# A minibinder against the CHAP domain-containing protein of Parvimonas micra

Target sequence: MEPKEGKMGDFIGSDVADGAGVDGSRDINPVYGGDNSYPHGECTWGAKALAPWAGNYWGNGGEWANSARAAGFKVDQTPEVGAIASWDDGGYGHVAVVTAVKGNQIQVKESNYNGNRFIGNHRGGFFDPRYSQGKVSYIHPK

Starting binder sequence: QRQARALRRFARRAQRKNARQYASFRRLRERDPEKAERQIAQWEASNRAFLRRQFRRILGRDLSDAEFDRLLRELGLAD

The two are predicted to dock like this:
């Protein structure tokens, strides 16, 4: 019954390992030093680093779904690993990149979440994005 | 009033966001001045439209161009 240092398998392996979820977190990593016009540490900067195919002129996070659709990207309500989740909260909004999907829940990597301006899995696990911070849409890579 | 306080609170957040954006543009200008000029112009146009929508939302009414420009100056978002 002794816990092992740094081993997350016991509690991670319970529901996530048994579910029909998709985990792509190993393949979604930021590209630094590229053509990224968003201010360092903002959610848009983090999403652009994690999804370099996103445009440099898509505006605040809450505007990205509309900007992406205007630029010819598929935007819908279905999460996909590698897609950008965009929340329109009526103000600045937020964006993050989906790293895992399990039923109605997702995991993301993001910056400017809860005071954290580094890119990371700041939510710590699966959550239901429909109830977190406004209307969510998913921008899919072409 | 509640609207005035909400507008000042939003304006303080917007000032910080704008400052970060201009800091990023200053760095780009050092590397590529022509690209920076194009990106600044594009961003300022879209940011002005965004700020107008936020003022309209917070105040619950549309604004004339003159009133919007005056509010931008009063709130420290324009010269």

All structures and binding outcomes here were predicted by computation, not measured.

## Around target E42, S37 and Y57

The first candidate carried K17W in helix 1 of the binder, where the lysine formed a salt bridge with target E42 and lay against target Y92. It ranked far below the starting design in predicted binding and was dropped. No reliable binding pose emerged, probably because tryptophan removed the charge pairing while adding a bulky ring.

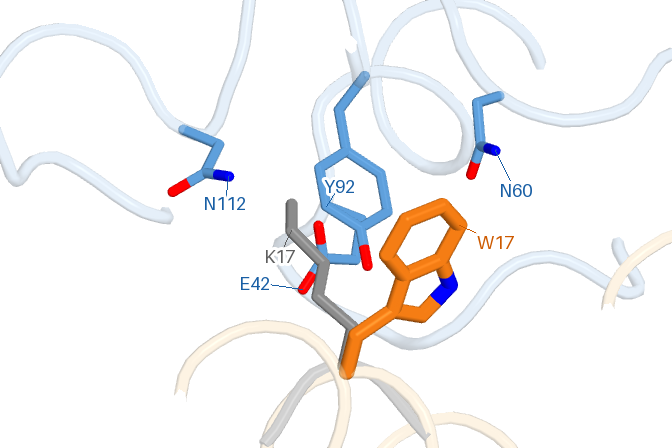
K17W overlaid on the earlier pose near target E42, N60, Y92 and N112, with the old side chain gray, the new one orange and target residues blue. Each close-up shows one of several predicted models, with close polar atoms joined by dashes; a bond that most other predictions lack is treated as absent in the text.

The next candidate combined S24N in helix 1 with Q39M in helix 2. S24 only grazed target S37, Y38 and P39, while Q39 rested on target Y57 and hydrogen-bonded to it. The predicted outcome was a gain over the start, making this the best design so far. N24 hydrogen-bonded to the backbone of target S37 and packed against P39, and M39 touched target S37 and Y57. Asparagine's longer reach or methionine's nonpolar surface may have helped, but neither was tested alone.

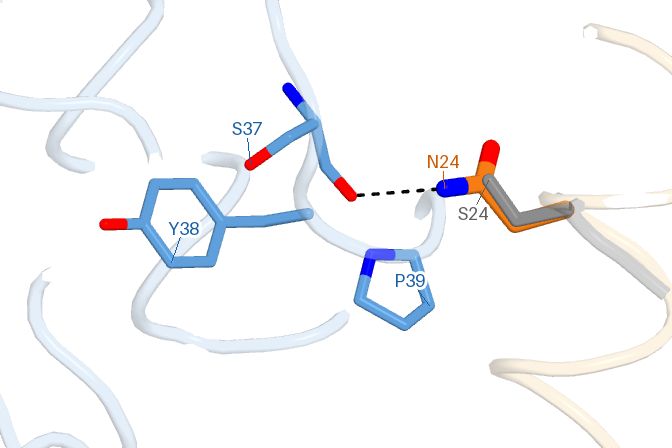
S24N beside target S37, Y38 and P39.

K17W was then tried on this new background, again replacing the lysine that met target E42 and Y92. Carrying it, the binder was predicted to bind far worse than the best design so far. It could not be placed with confidence, suggesting that N24 and M39 did not compensate for the lysine.

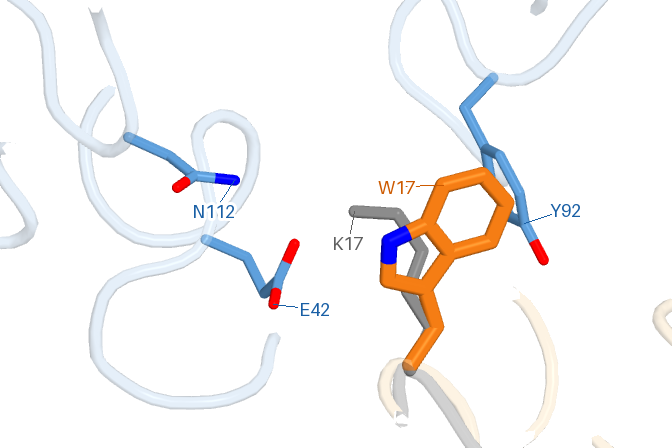
K17W overlaid on the earlier pose, with target E42, Y92 and N112.

## Facing target E63, G91 and Y92

R53P replaced a helix 2 arginine that formed a salt bridge with target E63. With proline included, the binder was expected to fall far short of the best design so far. No dependable pose was found. Proline lacks both the charge and the backbone NH that a helix needs, so helix distortion may have mattered as much as the lost bridge.

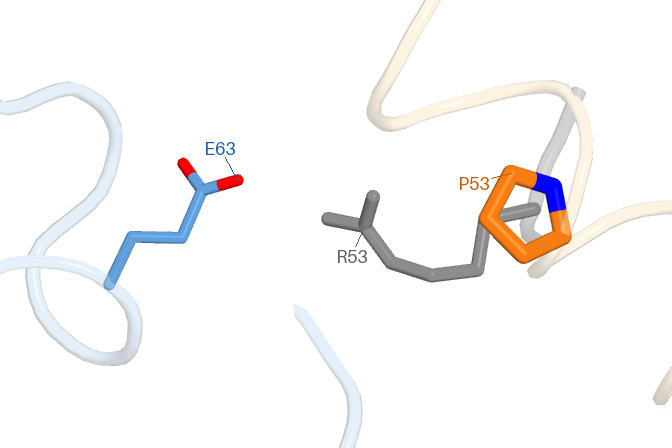
R53P overlaid on the earlier pose, with target E63.

F10M and F50Y together changed a phenylalanine in each helix: F10 lay against target Y92, and F50 against target G91 and Y92. Checked in silico, the pair looked like a large downgrade from the best design so far. The binder's position became uncertain. Either mutation could have disturbed the packing around the target tyrosine.

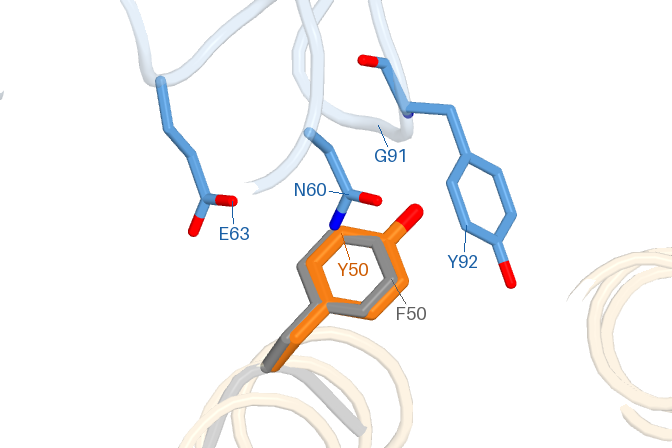
F50Y overlaid on the earlier pose, with target N60, E63, G91 and Y92.

F50L exchanged the ring on target G91 and Y92 for a smaller, branched side chain. The candidate ranked far below the best design so far in modelled binding. It had no convincing pose, which suggests that hydrophobicity alone was not enough. A flat ring may fit better against the backbone that a glycine leaves exposed.

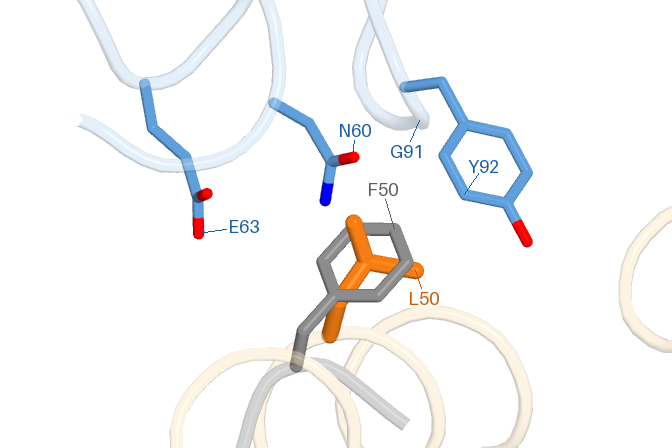
F50L near target N60, E63, G91 and Y92.

F50H put a different aromatic ring in place of the phenylalanine on target G91 and Y92. Against the best design so far, the computed outcome was a heavy loss. The prediction did not settle on a pose. Histidine is flat, but was perhaps too small or too polar for this patch.

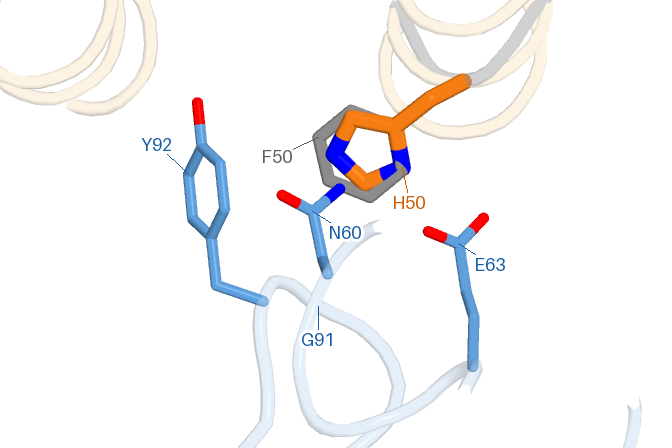
F50H overlaid on the earlier pose, with target N60, E63, G91 and Y92.

## Target R117, Y92 and P39

R20W replaced a helix 1 arginine that formed a salt bridge with target E42 but also pressed against the like-charged target R117. Carrying tryptophan, the binder was predicted to bind better than the best design so far, and the mutation was kept alongside S24N and Q39M. W20 packed against both target residues. Relief of charge repulsion and a broad ring for packing plausibly outweighed the lost bridge.

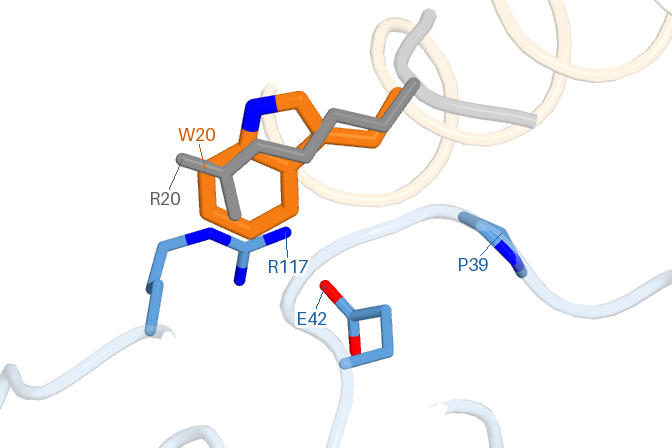
R20W beside target P39, E42 and R117.

F50Y, now on its own, added a hydroxyl to the ring that touched target G91 and Y92. With this mutation included, the binder was expected to trail the best design so far by a wide margin. No trustworthy pose remained. The hydroxyl may have lacked room or a hydrogen-bond partner.

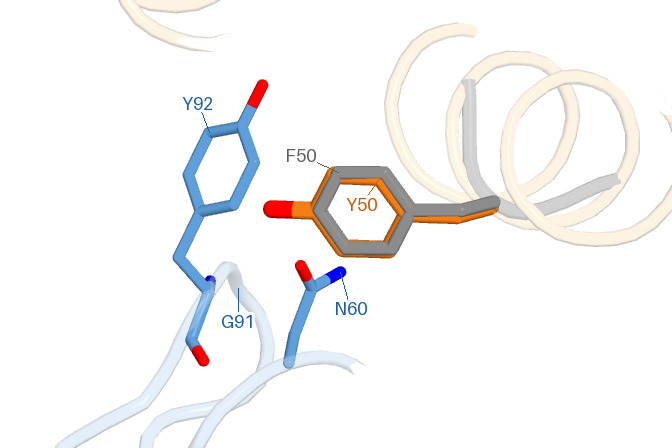
F50Y overlaid on the earlier pose, with target N60, G91 and Y92.

K17L and F50H together replaced the lysine on target E42 and Y92 and the phenylalanine on target G91 and Y92. In silico, this looked like a severe downgrade from the best design so far. The binder could not be placed reliably. F50H had already done badly alone, so the effect of L17 could not be separated.

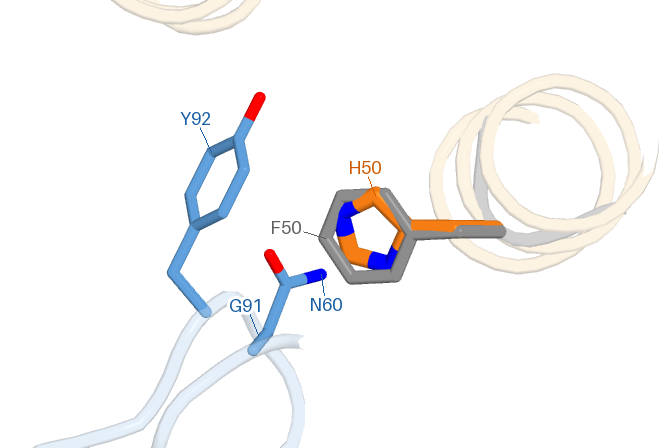
F50H overlaid on the earlier pose, with target N60, G91 and Y92.

F10T put a small polar residue where the helix 1 phenylalanine rested on target Y92. In predicted binding, the candidate ranked far beneath the best design so far. T10 made no consistent contact with the target, and the pose shifted. Threonine was probably too short to reach the tyrosine, and it also favors helices less.

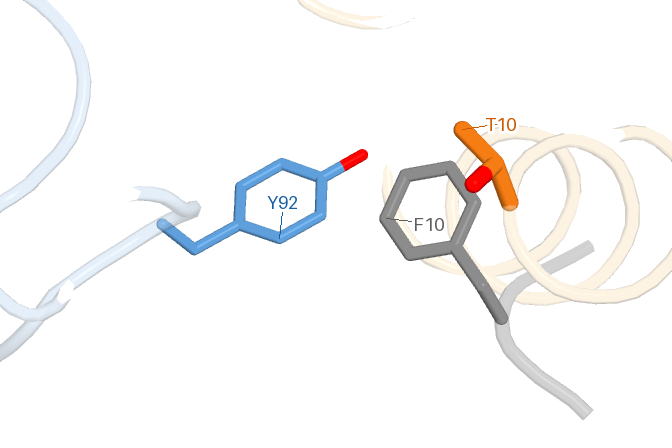
F10T near target Y92.

Q21W came paired with F50L. Q21 in helix 1 touched target P39, and F50 covered target G91 and Y92. The modelled outcome was a large loss relative to the best design so far. In a shifted pose, W21 packed against target Y38 and P39, while L50 still reached target G91 and Y92. Binder K35 gained a salt bridge to target D35, binder M39 a contact with target S37, and binder S46 a hydrogen bond to target E63, which lost its bridge to binder R53. The added contacts did not mean a better design, and F50L, given its earlier result, may have been enough to cause the loss.

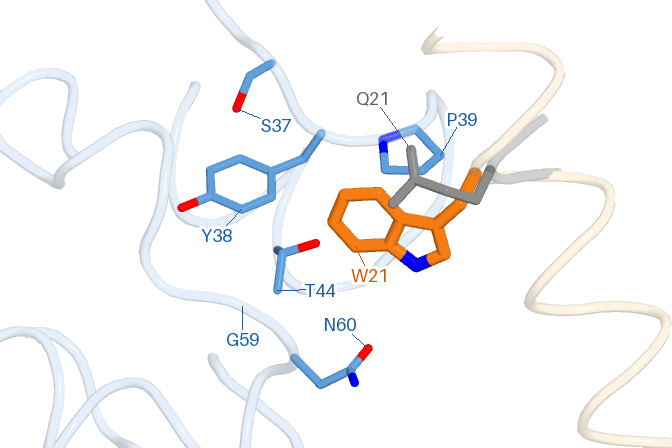
Q21W among target S37, Y38, P39, T44, G59 and N60.

## Target Y57 and the face of binder helix 1

M39V shortened the helix 2 methionine, which at this stage lay against target Y57. Carrying valine, the binder was predicted to bind better than the best design so far, and M39V went forward with R20W and S24N. V39 touched the same tyrosine, so the contacts did not explain the gain. One possibility is that a compact side chain gives up less flexibility on binding.

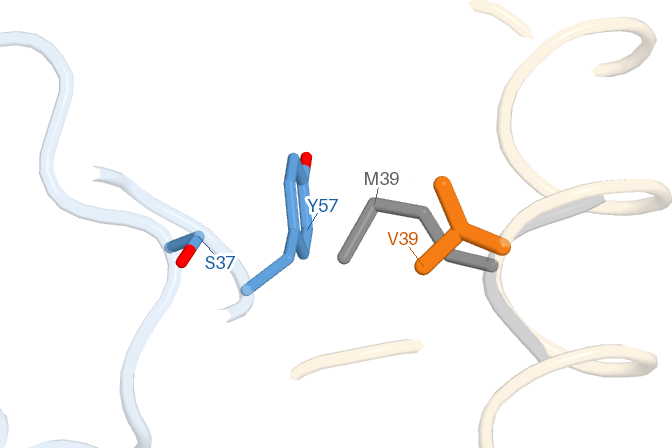
M39V near target S37 and Y57.

K17E reversed the charge of the lysine that paired with target E42 and leaned on target Y92. With glutamate there, the binder was expected to greatly underperform the best design so far. It had no reliable pose, consistent with attraction to target E42 turning into repulsion.

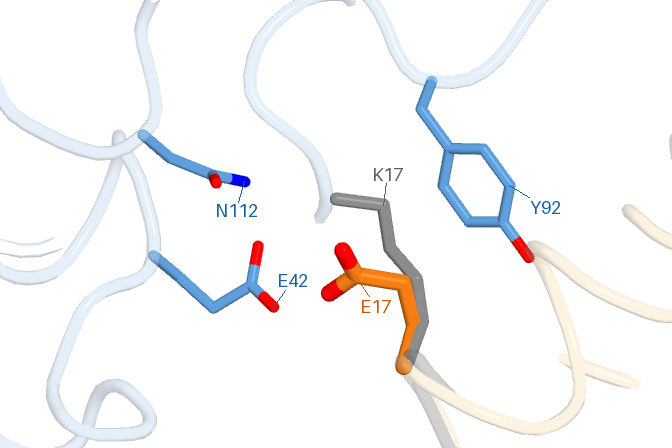
K17E overlaid on the earlier pose, with target E42, Y92 and N112.

K17N swapped the same lysine, on target E42 and Y92, for a shorter neutral amide. Checked computationally, it looked like a major downgrade from the best design so far. The pose was again uncertain. Polarity apparently could not substitute for lysine's charge and reach.

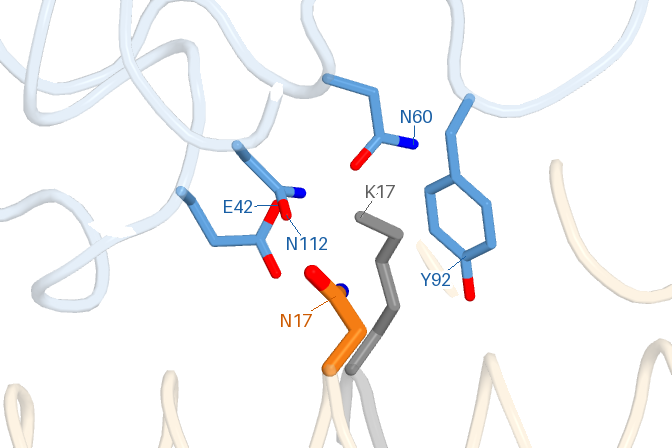
K17N near target E42, N60, Y92 and N112.

N24F replaced the asparagine that hydrogen-bonded to the backbone of target S37 and touched target P39. The candidate ranked far below the best design so far in computed binding. F24 lay against target S37, but both the hydrogen bond and the proline contact were gone. This loop seemed better suited to a small polar partner than to a large nonpolar ring.

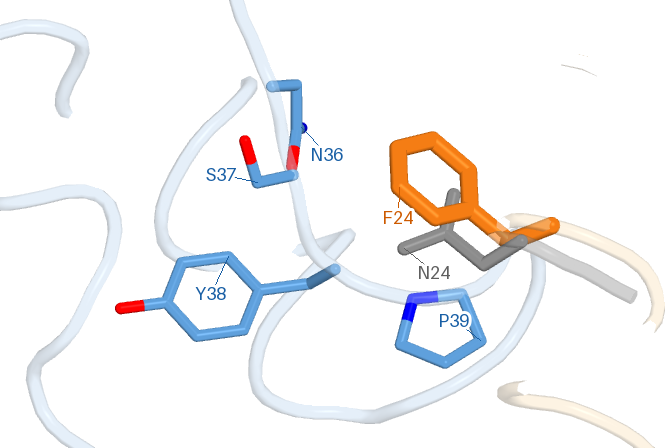
N24F beside target N36, S37, Y38 and P39.

A14L enlarged a helix 1 alanine that only brushed target Y92. Compared with the best design so far, the predicted outcome was a steep loss. No clear pose emerged. The alanine may have left space for the tyrosine that leucine would crowd.

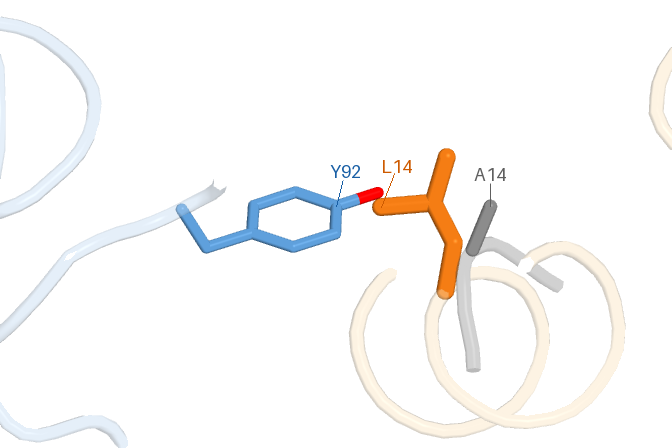
A14L overlaid on the earlier pose, with target Y92.

F10I and K17F replaced the phenylalanine on target Y92 and the lysine that touched the same ring while bridging to target E42. In silico, the pair looked like a large downgrade from the best design so far. The binder's placement was unresolved. Other mutations at each position had already fared badly alone, so either could have been responsible.

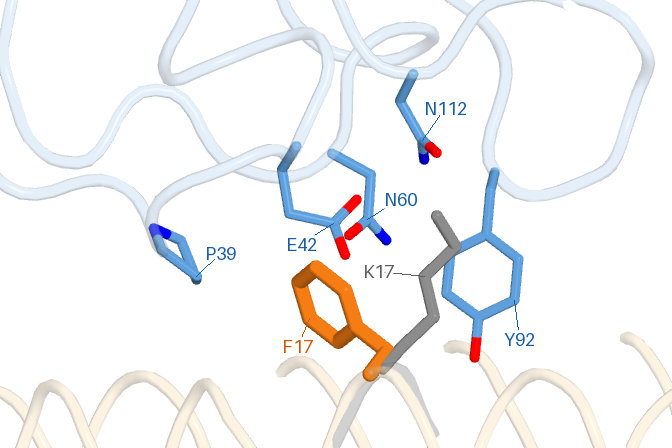
K17F overlaid on the earlier pose, with target P39, E42, N60, Y92 and N112.

## The whole interface

The best design overall carried R20W, S24N and Q39V, the last reached by way of methionine. It ranked far above the start in predicted binding, and its interface was modelled with confidence.

Final binder sequence: QRQARALRRFARRAQRKNAWQYANFRRLRERDPEKAERVIAQWEASNRAFLRRQFRRILGRDLSDAEFDRLLRELGLAD

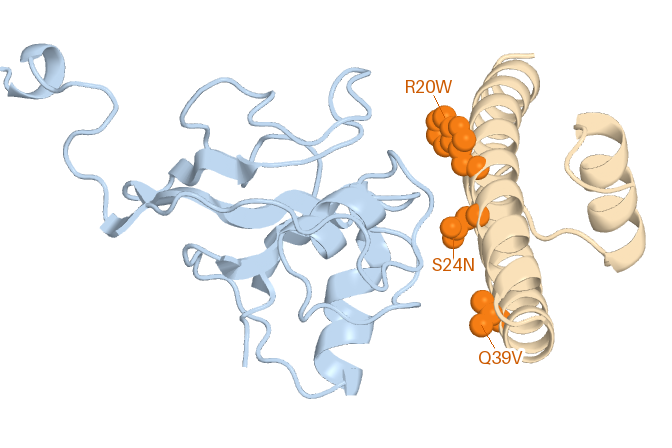
The final complex, with the target pale blue, the binder pale orange and side chains that differ from the start as orange spheres.

The predictions favor a binder that surrounds target Y92 with F10, R13, K17 and F50, with K17 also forming a salt bridge to target E42. They favor a long, positive side chain at binder position 17, phenylalanine at 10 and 50, and a small residue at 14. Even tyrosine was a poor replacement for F50.

Around that core, they favor tryptophan over arginine at binder position 20, next to target R117, asparagine at 24 to hydrogen-bond with the backbone of target S37, and a compact nonpolar valine at 39 against target Y57. Binder Q21 on target P39 and binder Q54, hydrogen-bonded to the backbone of target G90, completed the interface, although these two, like R13, were never varied alone.

The predictions argue against removing or reversing the charge of binder K17, replacing F10 or F50, adding bulk at 14, putting a large nonpolar ring at 24, or placing proline in helix 2 at 53.